# A minibinder for a bacterial polymerase beta nucleotidyltransferase domain-containing protein

Target sequence, possibly one domain of the protein: MEEKALLDQVSDSQRSLYVTSTGLKMLLEKKEALIQLCEKFELERLYVFGSVLGHTFSEESDYDFLIKFKDIPFERYTDNYFALHEALESLLNRQIDLLTENSLSNKFFKDQITNSRLLLYAA

Starting binder, 63 residues: NKEEKMKKFKKRMKKLRKIIHKDLVAVVLEQGEGIEERIKIVEEKIEKFFKKQKKRFLIKLNQ

This is the structural model for those sequences.
């Protein structure tokens, strides 16, 4: 079954389950701004992973994002990467980690993220 | 505890720098044009980004 973007396709009962995490609740409250950033910076996919998916997320926790850019030229890729990082920190008012699918070379780490991630946006 | 926050910040920036560098270099290598020049550009953008992150961190640390 294909993963569905949480921001676009979550039912009311699934939404309630996902928002028991304070971090996910905050993300869902900024749904429109998140979608606009994904479109502006030309993302194909945006996931969240790590502590935000559990009950250990706190006000001092960082958000861990995993992204894939659309097929864009090198200079736009690099500019969008850094601009997106700054925009997400500004929107969420906290530090983030922004990993790309291209940077996941360790198979064990890649498998852990793939099995414990939540899709937030798909183009 | 400023010392612990600084140590945690440095460790996190080191990890993040490796991830960013690996990703952006992979993009340069995949496209295959002007590899040496583009890697230099990547390294300059990375350095600029982390100088900004350090400045932001130090401002928050002293508040």
């Amino acid at each position: 079954m294909e993963e569905k973007a949480l921001l676009d396709q979550v039912s009311d009962s699934q939404r309630s389950l996902y928002v028991t995490s304070t971090g996910l609740k905050m993300l869902l409250e900024k749904k429109e701004a998140l979608i606009q950033l994904c479109e502006k910076f030309e993302l194909e996919r945006l996931y969240v992973f790590g502590s935000v998916l559990g009950h250990t997320f706190s006000e001092e926790s960082d958000y861990d994002f995993l992204i894939k850019f659309k097929d864009i030229p090198f200079e736009r890729y690099t500019d969008n990467y850094f601009a997106l990082h700054e925009a997400l920190e500004s929107l969420l008012n906290r530090q983030i980690d922004l990993l790309t699918e291209n940077s996941l070379s360790n198979k064990f780490f890649k498998d852990q993220i793939t099995n414990s991630r939540l899709l937030l946006y798909a183009a | 505890n400023k010392e612990e926050k600084m140590k945690k910040f440095k460790k996190r920036m080191k990890k993040l720098r490796k991830i960013i560098h690996k990703d952006l270099v992979a993009v340069v290598l995949e496209q295959g044009e002007g590899i040496e020049e583009r890697i230099k550009i990547v390294e300059e953008k990375i350095e600029k980004f982390f100088k900004k992150q350090k400045k932001r961190f130090l401002i928050k640390l002293n508040q």

The site combines a helical face, bearing target F74, Y77, Y81 and F82, with a strand running from target I96 to T100. Acidic target residues, including D62, D79, E86, E89 and D97, accompany this aromatic surface. Binder helix 1 spans the strand and the aromatic rings, while helix 2 follows the helical face from target F74 to E89.

All structures and binding outcomes here are computational predictions, not measurements. Each mutant is made from the best design so far, the incumbent, and compared with it. Residues belong to the binder unless marked as the target's.

## The aromatic face and the neighboring strand

Q: What does I46S, in helix 2, do?

A: Predicted binding is unchanged, and the starting design remains the incumbent. Isoleucine and serine both only graze target F82, which may be why a small polar side chain is tolerated. Nearby, F49 gains contact with target E86.

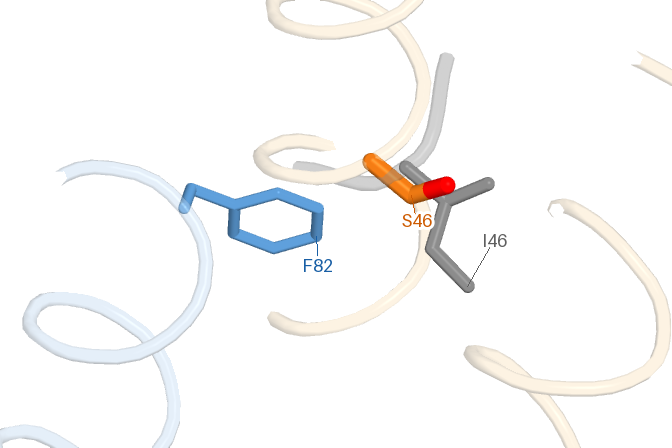
I46S beside target F82, with the old side chain gray, the new one orange and target residues blue. Only one of the repeated predictions is pictured each time, with dashes for its possible hydrogen bonds; the discussion ignores those that don't recur across predictions.

Q: How does I19V/I20L/R38K, spanning both helices, fare?

A: Predicted affinity decreases, so the mutant is dropped. Position 19 still meets target L99, position 20 target Y81 and F82, and position 38 target F74. These conservative substitutions keep their partners, leaving the loss unexplained.

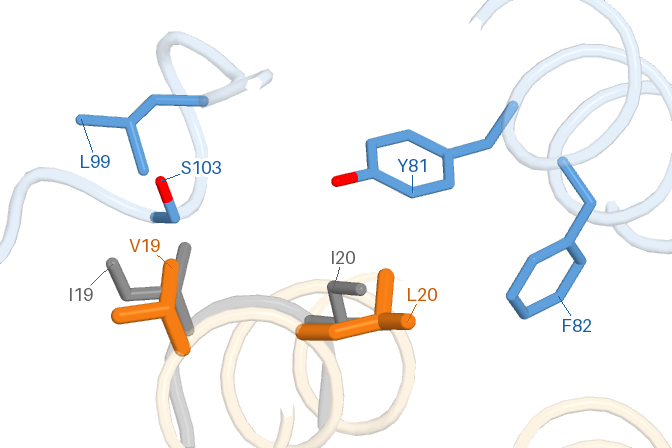
I19V and I20L with target Y81, F82, L99 and S103.

Q: What follows from F9V/D23L in helix 1 together with F49I in helix 2?

A: Predicted binding is greatly reduced, and the incumbent stays. The mutant cannot be placed reliably, so its contacts are unknown. Previously, F9 brushed target Q95, D23 hydrogen-bonded to target Y77 and T100, and F49 lay against target F82 and H85. Leucine cannot form those bonds and isoleucine lacks a ring, but their effects cannot be separated.

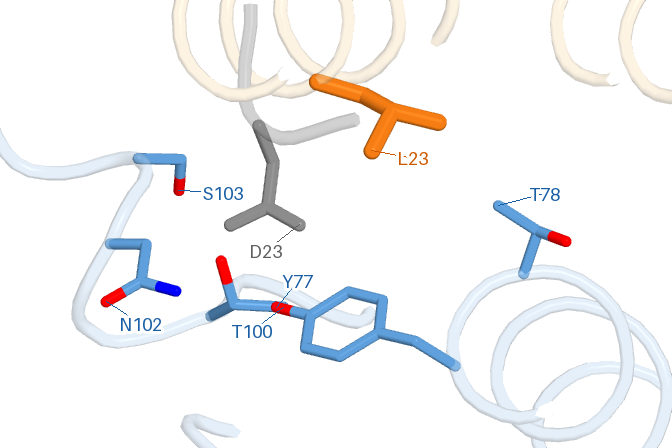
D23L laid onto the incumbent's pose, with target Y77, T100 and S103.

Q: Does L24V, in helix 1, make a difference?

A: It is computed to be unfavorable, so leucine stays. L24 rests against target Y77, T78 and F82, whereas valine only skims target T78. Both are hydrophobic, which suggests that valine is too short to reach into this aromatic patch.

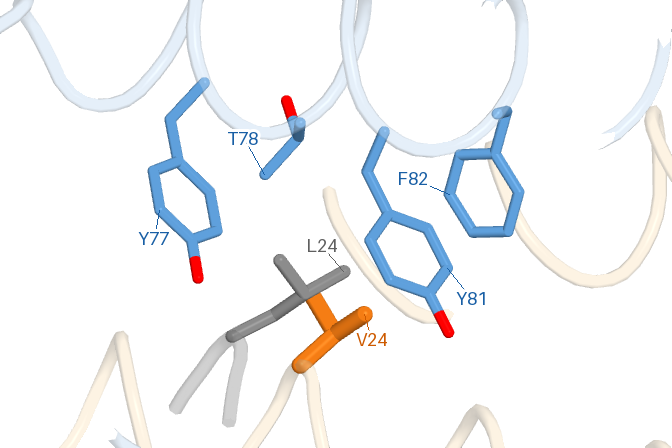
L24V among target Y77, T78, Y81 and F82.

## Around target F74 and F82

Q: What about I41V, in helix 2?

A: Predicted affinity holds steady, and the substitution is not kept. Valine preserves the contact with target F74, so isoleucine's extra carbon appears dispensable. Elsewhere, L16 comes against target H85.

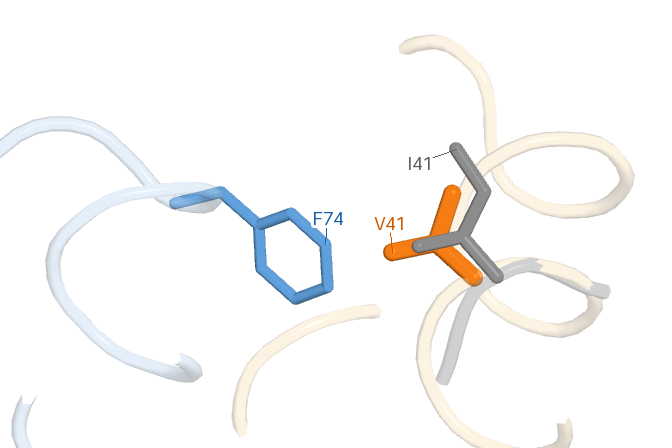
I41V next to target F74.

Q: How does the binder respond to Q31W/R38Y/F49T?

A: Predicted affinity decreases sharply, and with no dependable bound arrangement the mutant is set aside. In the incumbent, Q31 of helix 1 and R38 of helix 2 both touch target F74, and Q31 hydrogen-bonds to its backbone. Bulky rings might crowd that spot, and threonine offers target F82 and H85 less surface than F49, but neither explanation is isolated.

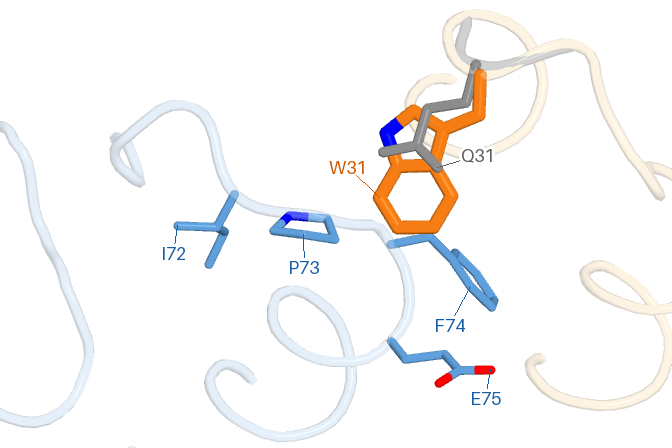
Q31W laid onto the incumbent's pose, with target I72, P73, F74 and E75.

Q: What happens with F49W alone?

A: Predicted binding is improved, and this mutant becomes the incumbent. Tryptophan keeps the packing against target F82 and H85 and adds a hydrogen bond to target E86. Its broad ring with an NH donor seems suited to an aromatic patch bordered by an acid. Elsewhere, I46 settles against target F82 and Q31 bonds to the backbone of target I72. K45 trades its hydrogen bond with target T78 for packing and leaves target F82.

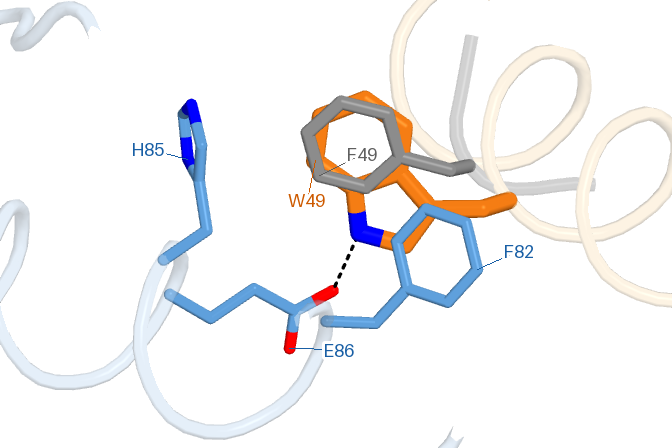
F49W with target F82, H85 and E86.

## Across the center of the interface

Q: Does I19F, in helix 1, change the prediction?

A: It is computed to be neutral, so I19 remains. Phenylalanine keeps the contact with target L99 and extends to target S103, while W49 adds packing against target E86. There appears to be room for a ring, but no reward for it.

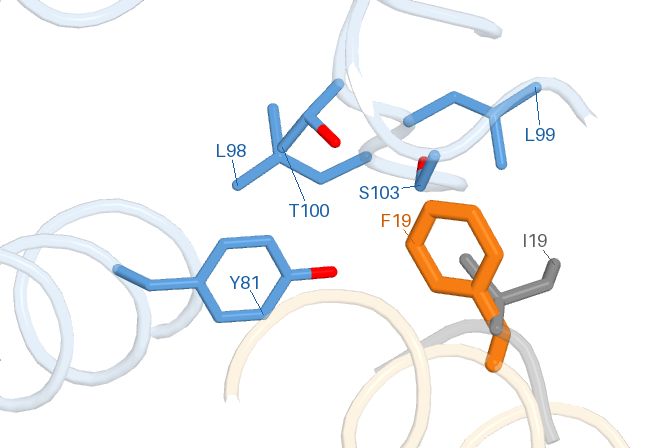
I19F near target Y81, L99, T100 and S103.

Q: What comes of D23V/V28R/W49H?

A: The combination is computed to be strongly unfavorable and is discarded, with no trustworthy model of its contacts. It removes the D23 carboxylate that bonded to target Y77 and T100, puts a charge where V28 met target F74, and shrinks the ring facing target F82, H85 and E86. Which change matters most is unresolved.

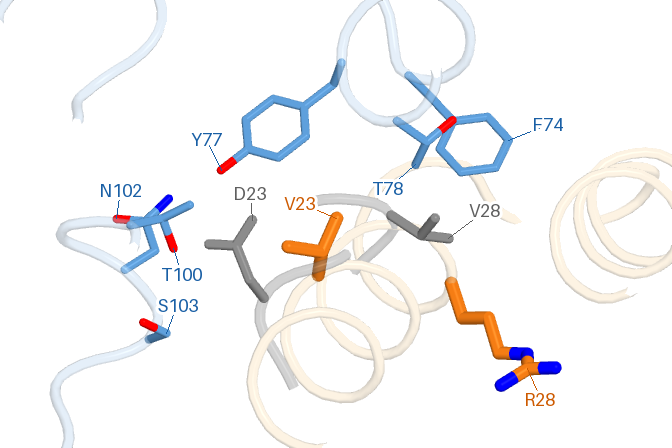
D23V and V28R with target F74, Y77, T100 and S103.

Q: How does I20A/E44K, with one substitution in each helix, perform?

A: Predicted affinity increases, and both substitutions are carried forward. Alanine still touches target Y81 and F82, while L16 gains packing with target H85, L24 with target Y81 and W49 with target E86. A smaller residue may let its neighbors settle closer. Position 44 has no stable target contact before or after, although lysine could complement the acidic site from a distance. Either substitution could be responsible.

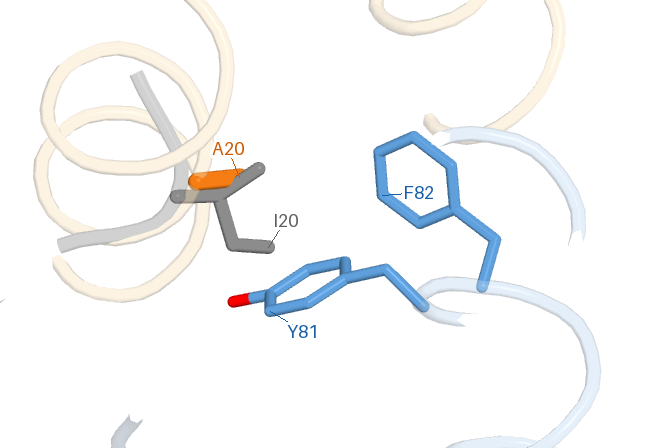
I20A facing target Y81 and F82.

Q: What is the effect of A20V/R38K/W49K?

A: Predicted binding is much reduced, and the incumbent stands. V20 retains target Y81 and F82, and K38 retains target F74. K49, however, touches only target F82, giving up tryptophan's contacts with target H85 and E86. Q31 also loses its bonds to the backbone of target I72 and F74. The missing ring is a plausible cause, though the other substitutions may contribute.

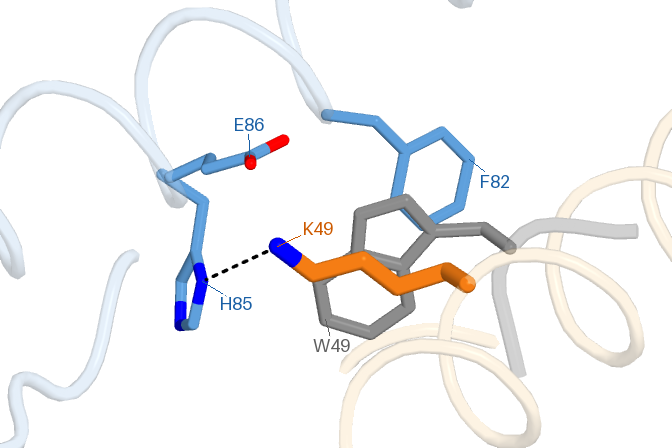
W49K with target F82, H85 and E86.

## The strand and the acidic rim

Q: What does D23V/V27N in helix 1 do alongside Q53R in helix 2?

A: The set is computed to be favorable and joins the incumbent. V23 exchanges aspartate's hydrogen bonds for packing against target Y81, L99 and T100. N27 keeps target Y77 but leaves target F74. Where Q53 hardly reached target E86, arginine forms salt bridges with target E86 and E89. A26 now meets target N102 and S103, while A20 loses target Y81 and F82.

Nonpolar packing and charge pairing could both help. D23V also appeared in a discarded mutant, a reminder that a combined result does not judge each substitution.

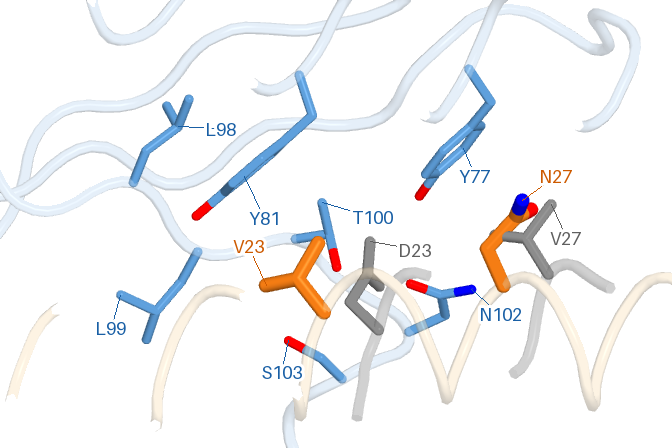
D23V and V27N with target Y77, Y81, L99 and T100.

Q: Where does L16K/I46V/R56A leave the design?

A: Predicted binding is unchanged, and none is adopted. In helix 1, K16 keeps leucine's contact with target H85, adding a salt bridge to target E89 and hydrogen bonds to target H85, Q95 and the I96 backbone. However, R12 loses its links to target Q95, I96 and D97, and A56 lacks arginine's bridge to target E86. V46 still meets target F82. The gains and losses may cancel.

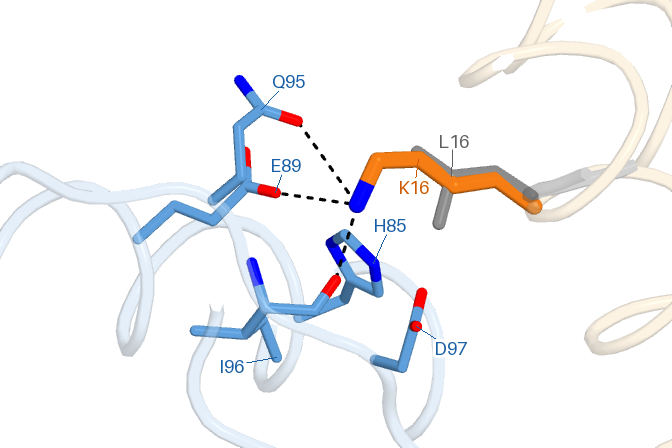
L16K with target H85, E89, Q95, I96 and D97.

Q: And V23S/N27F, both in helix 1?

A: Predicted affinity stays about level, so the incumbent is retained. Serine gives up target L99 but hydrogen-bonds to the side chain and backbone of target T100. F27 adds target F74 to its contact with target Y77, while Q31 disengages from target I72 and F74. K45 gains polar links to target E75 and T78. This looks like an exchange of comparable interactions.

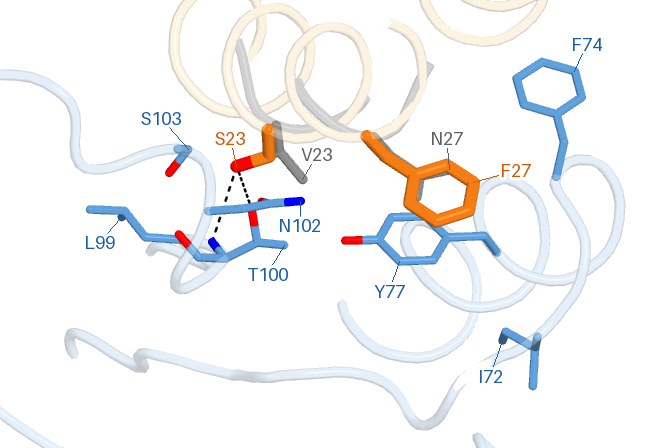
V23S and N27F with target F74, Y77, L99 and T100.

## Along helix 1 and beside target F74

Q: What results from K22H/Q31F/R38I?

A: There is a large decrease in predicted affinity, and the mutant is rejected. The binder shifts on the target. Position 22 moves from target S103 to target Y81, L99 and T100, and R12 loses target D62 and Q95. I38 keeps target F74. F31 lies against target P73, F74 and Y77, but its ring cannot replace glutamine's hydrogen bonds to the target backbone. The new contacts apparently fail to offset the disruption.

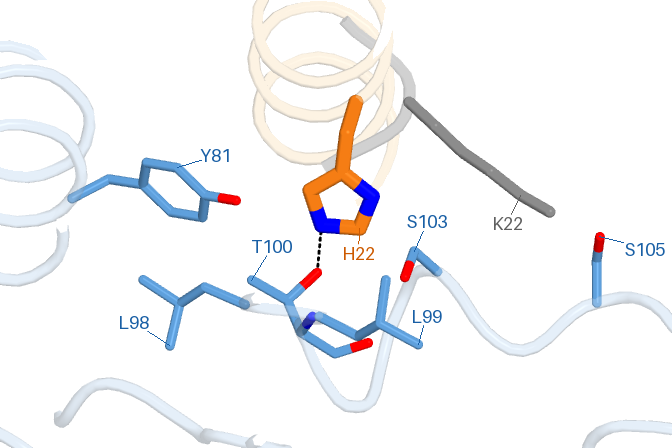
K22H with target Y81, L99, T100 and S103.

Q: How does N27L/R38W compare?

A: Predicted binding is reduced, and neither substitution is kept. L27 reaches target F74 as well as Y77, and W38, like arginine, contacts target F74. Meanwhile I41 loses that ring, and Q31 loses its bonds to the backbone of target I72 and F74. Extra hydrophobic bulk may displace existing partners here.

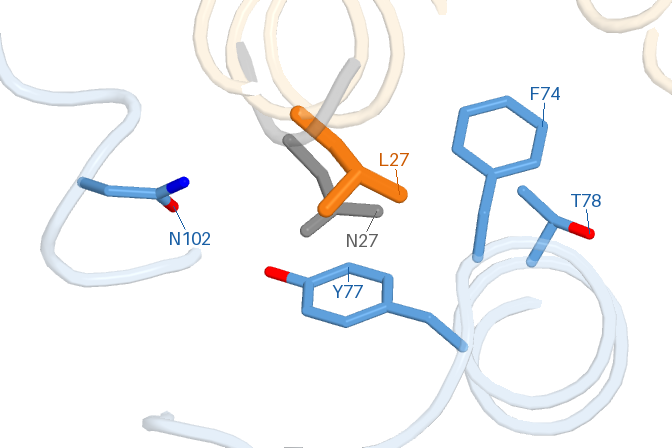
N27L with target F74, Y77, T78 and N102.

Q: Does L16M matter?

A: The substitution is computed to be neutral, and leucine remains. Both side chains lean on target H85, so these similarly sized hydrophobic residues seem interchangeable here.

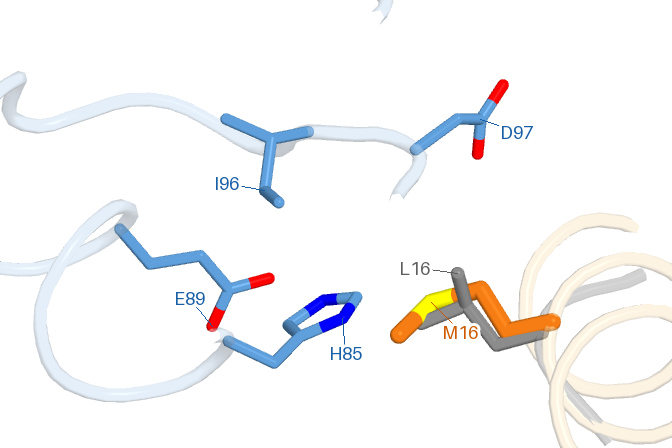
L16M near target H85, E89, I96 and D97.

Q: What does L24M do?

A: Predicted binding is essentially unchanged, leaving the incumbent in place. Methionine keeps target T78, Y81 and F82 but loses target Y77, while K22 leaves target S103 and K45 leaves target F82. Unlike valine, methionine is probably long enough to fill most of leucine's role.

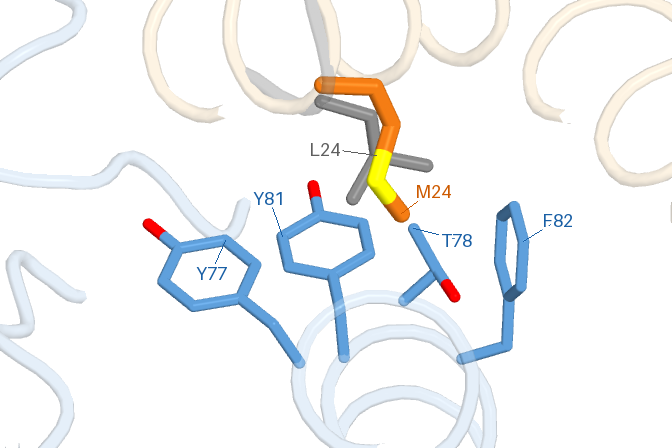
L24M among target Y77, T78, Y81 and F82.

## The whole interface

The best design overall carries I20A/D23V/V27N/E44K/F49W/Q53R. Its predicted binding is greatly improved over the start, and its interface is modelled with confidence.

Final sequence: NKEEKMKKFKKRMKKLRKIAHKVLVANVLEQGEGIEERIKIVEKKIEKWFKKRKKRFLIKLNQ

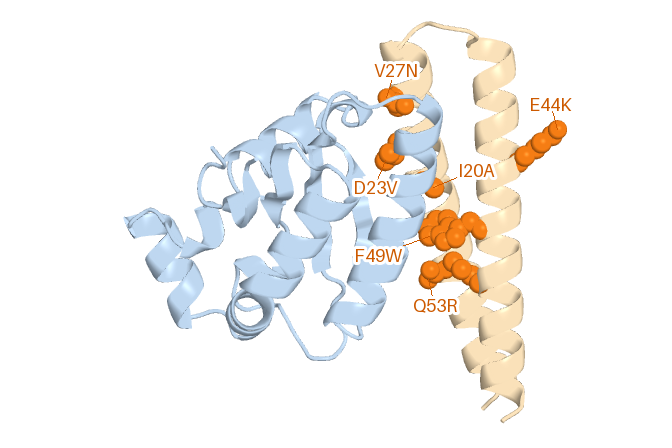
The final complex, with the target pale blue, the binder pale orange and side chains that differ from the start as orange spheres.

The predictions favor a hydrophobic center with polar edges. Position 49 does best with tryptophan, which covers target F82 and H85 while bonding to target E86, and this is the only gain traced to a single substitution. Position 24 needs the reach of leucine or methionine. Alanine at 20 and valine at 23 suit the surface near target Y81, though each arrived with other changes.

At the acidic rim, the favored design pairs R12 with target D62 and D97, K45 with target D79, and R53 with target E86 and E89. Around target F74, it keeps V28, R38, I41 and V42 against the ring, with Q31 bonding to the backbone.

The predictions argue against shortening L24 to valine. Less directly, they argue against replacing R38, putting an aromatic residue at 31, or using anything smaller than phenylalanine at 49: every such mutant has reduced predicted binding, but each also carries other substitutions. Added contacts alone do not ensure higher predicted affinity, especially when neighboring residues lose theirs.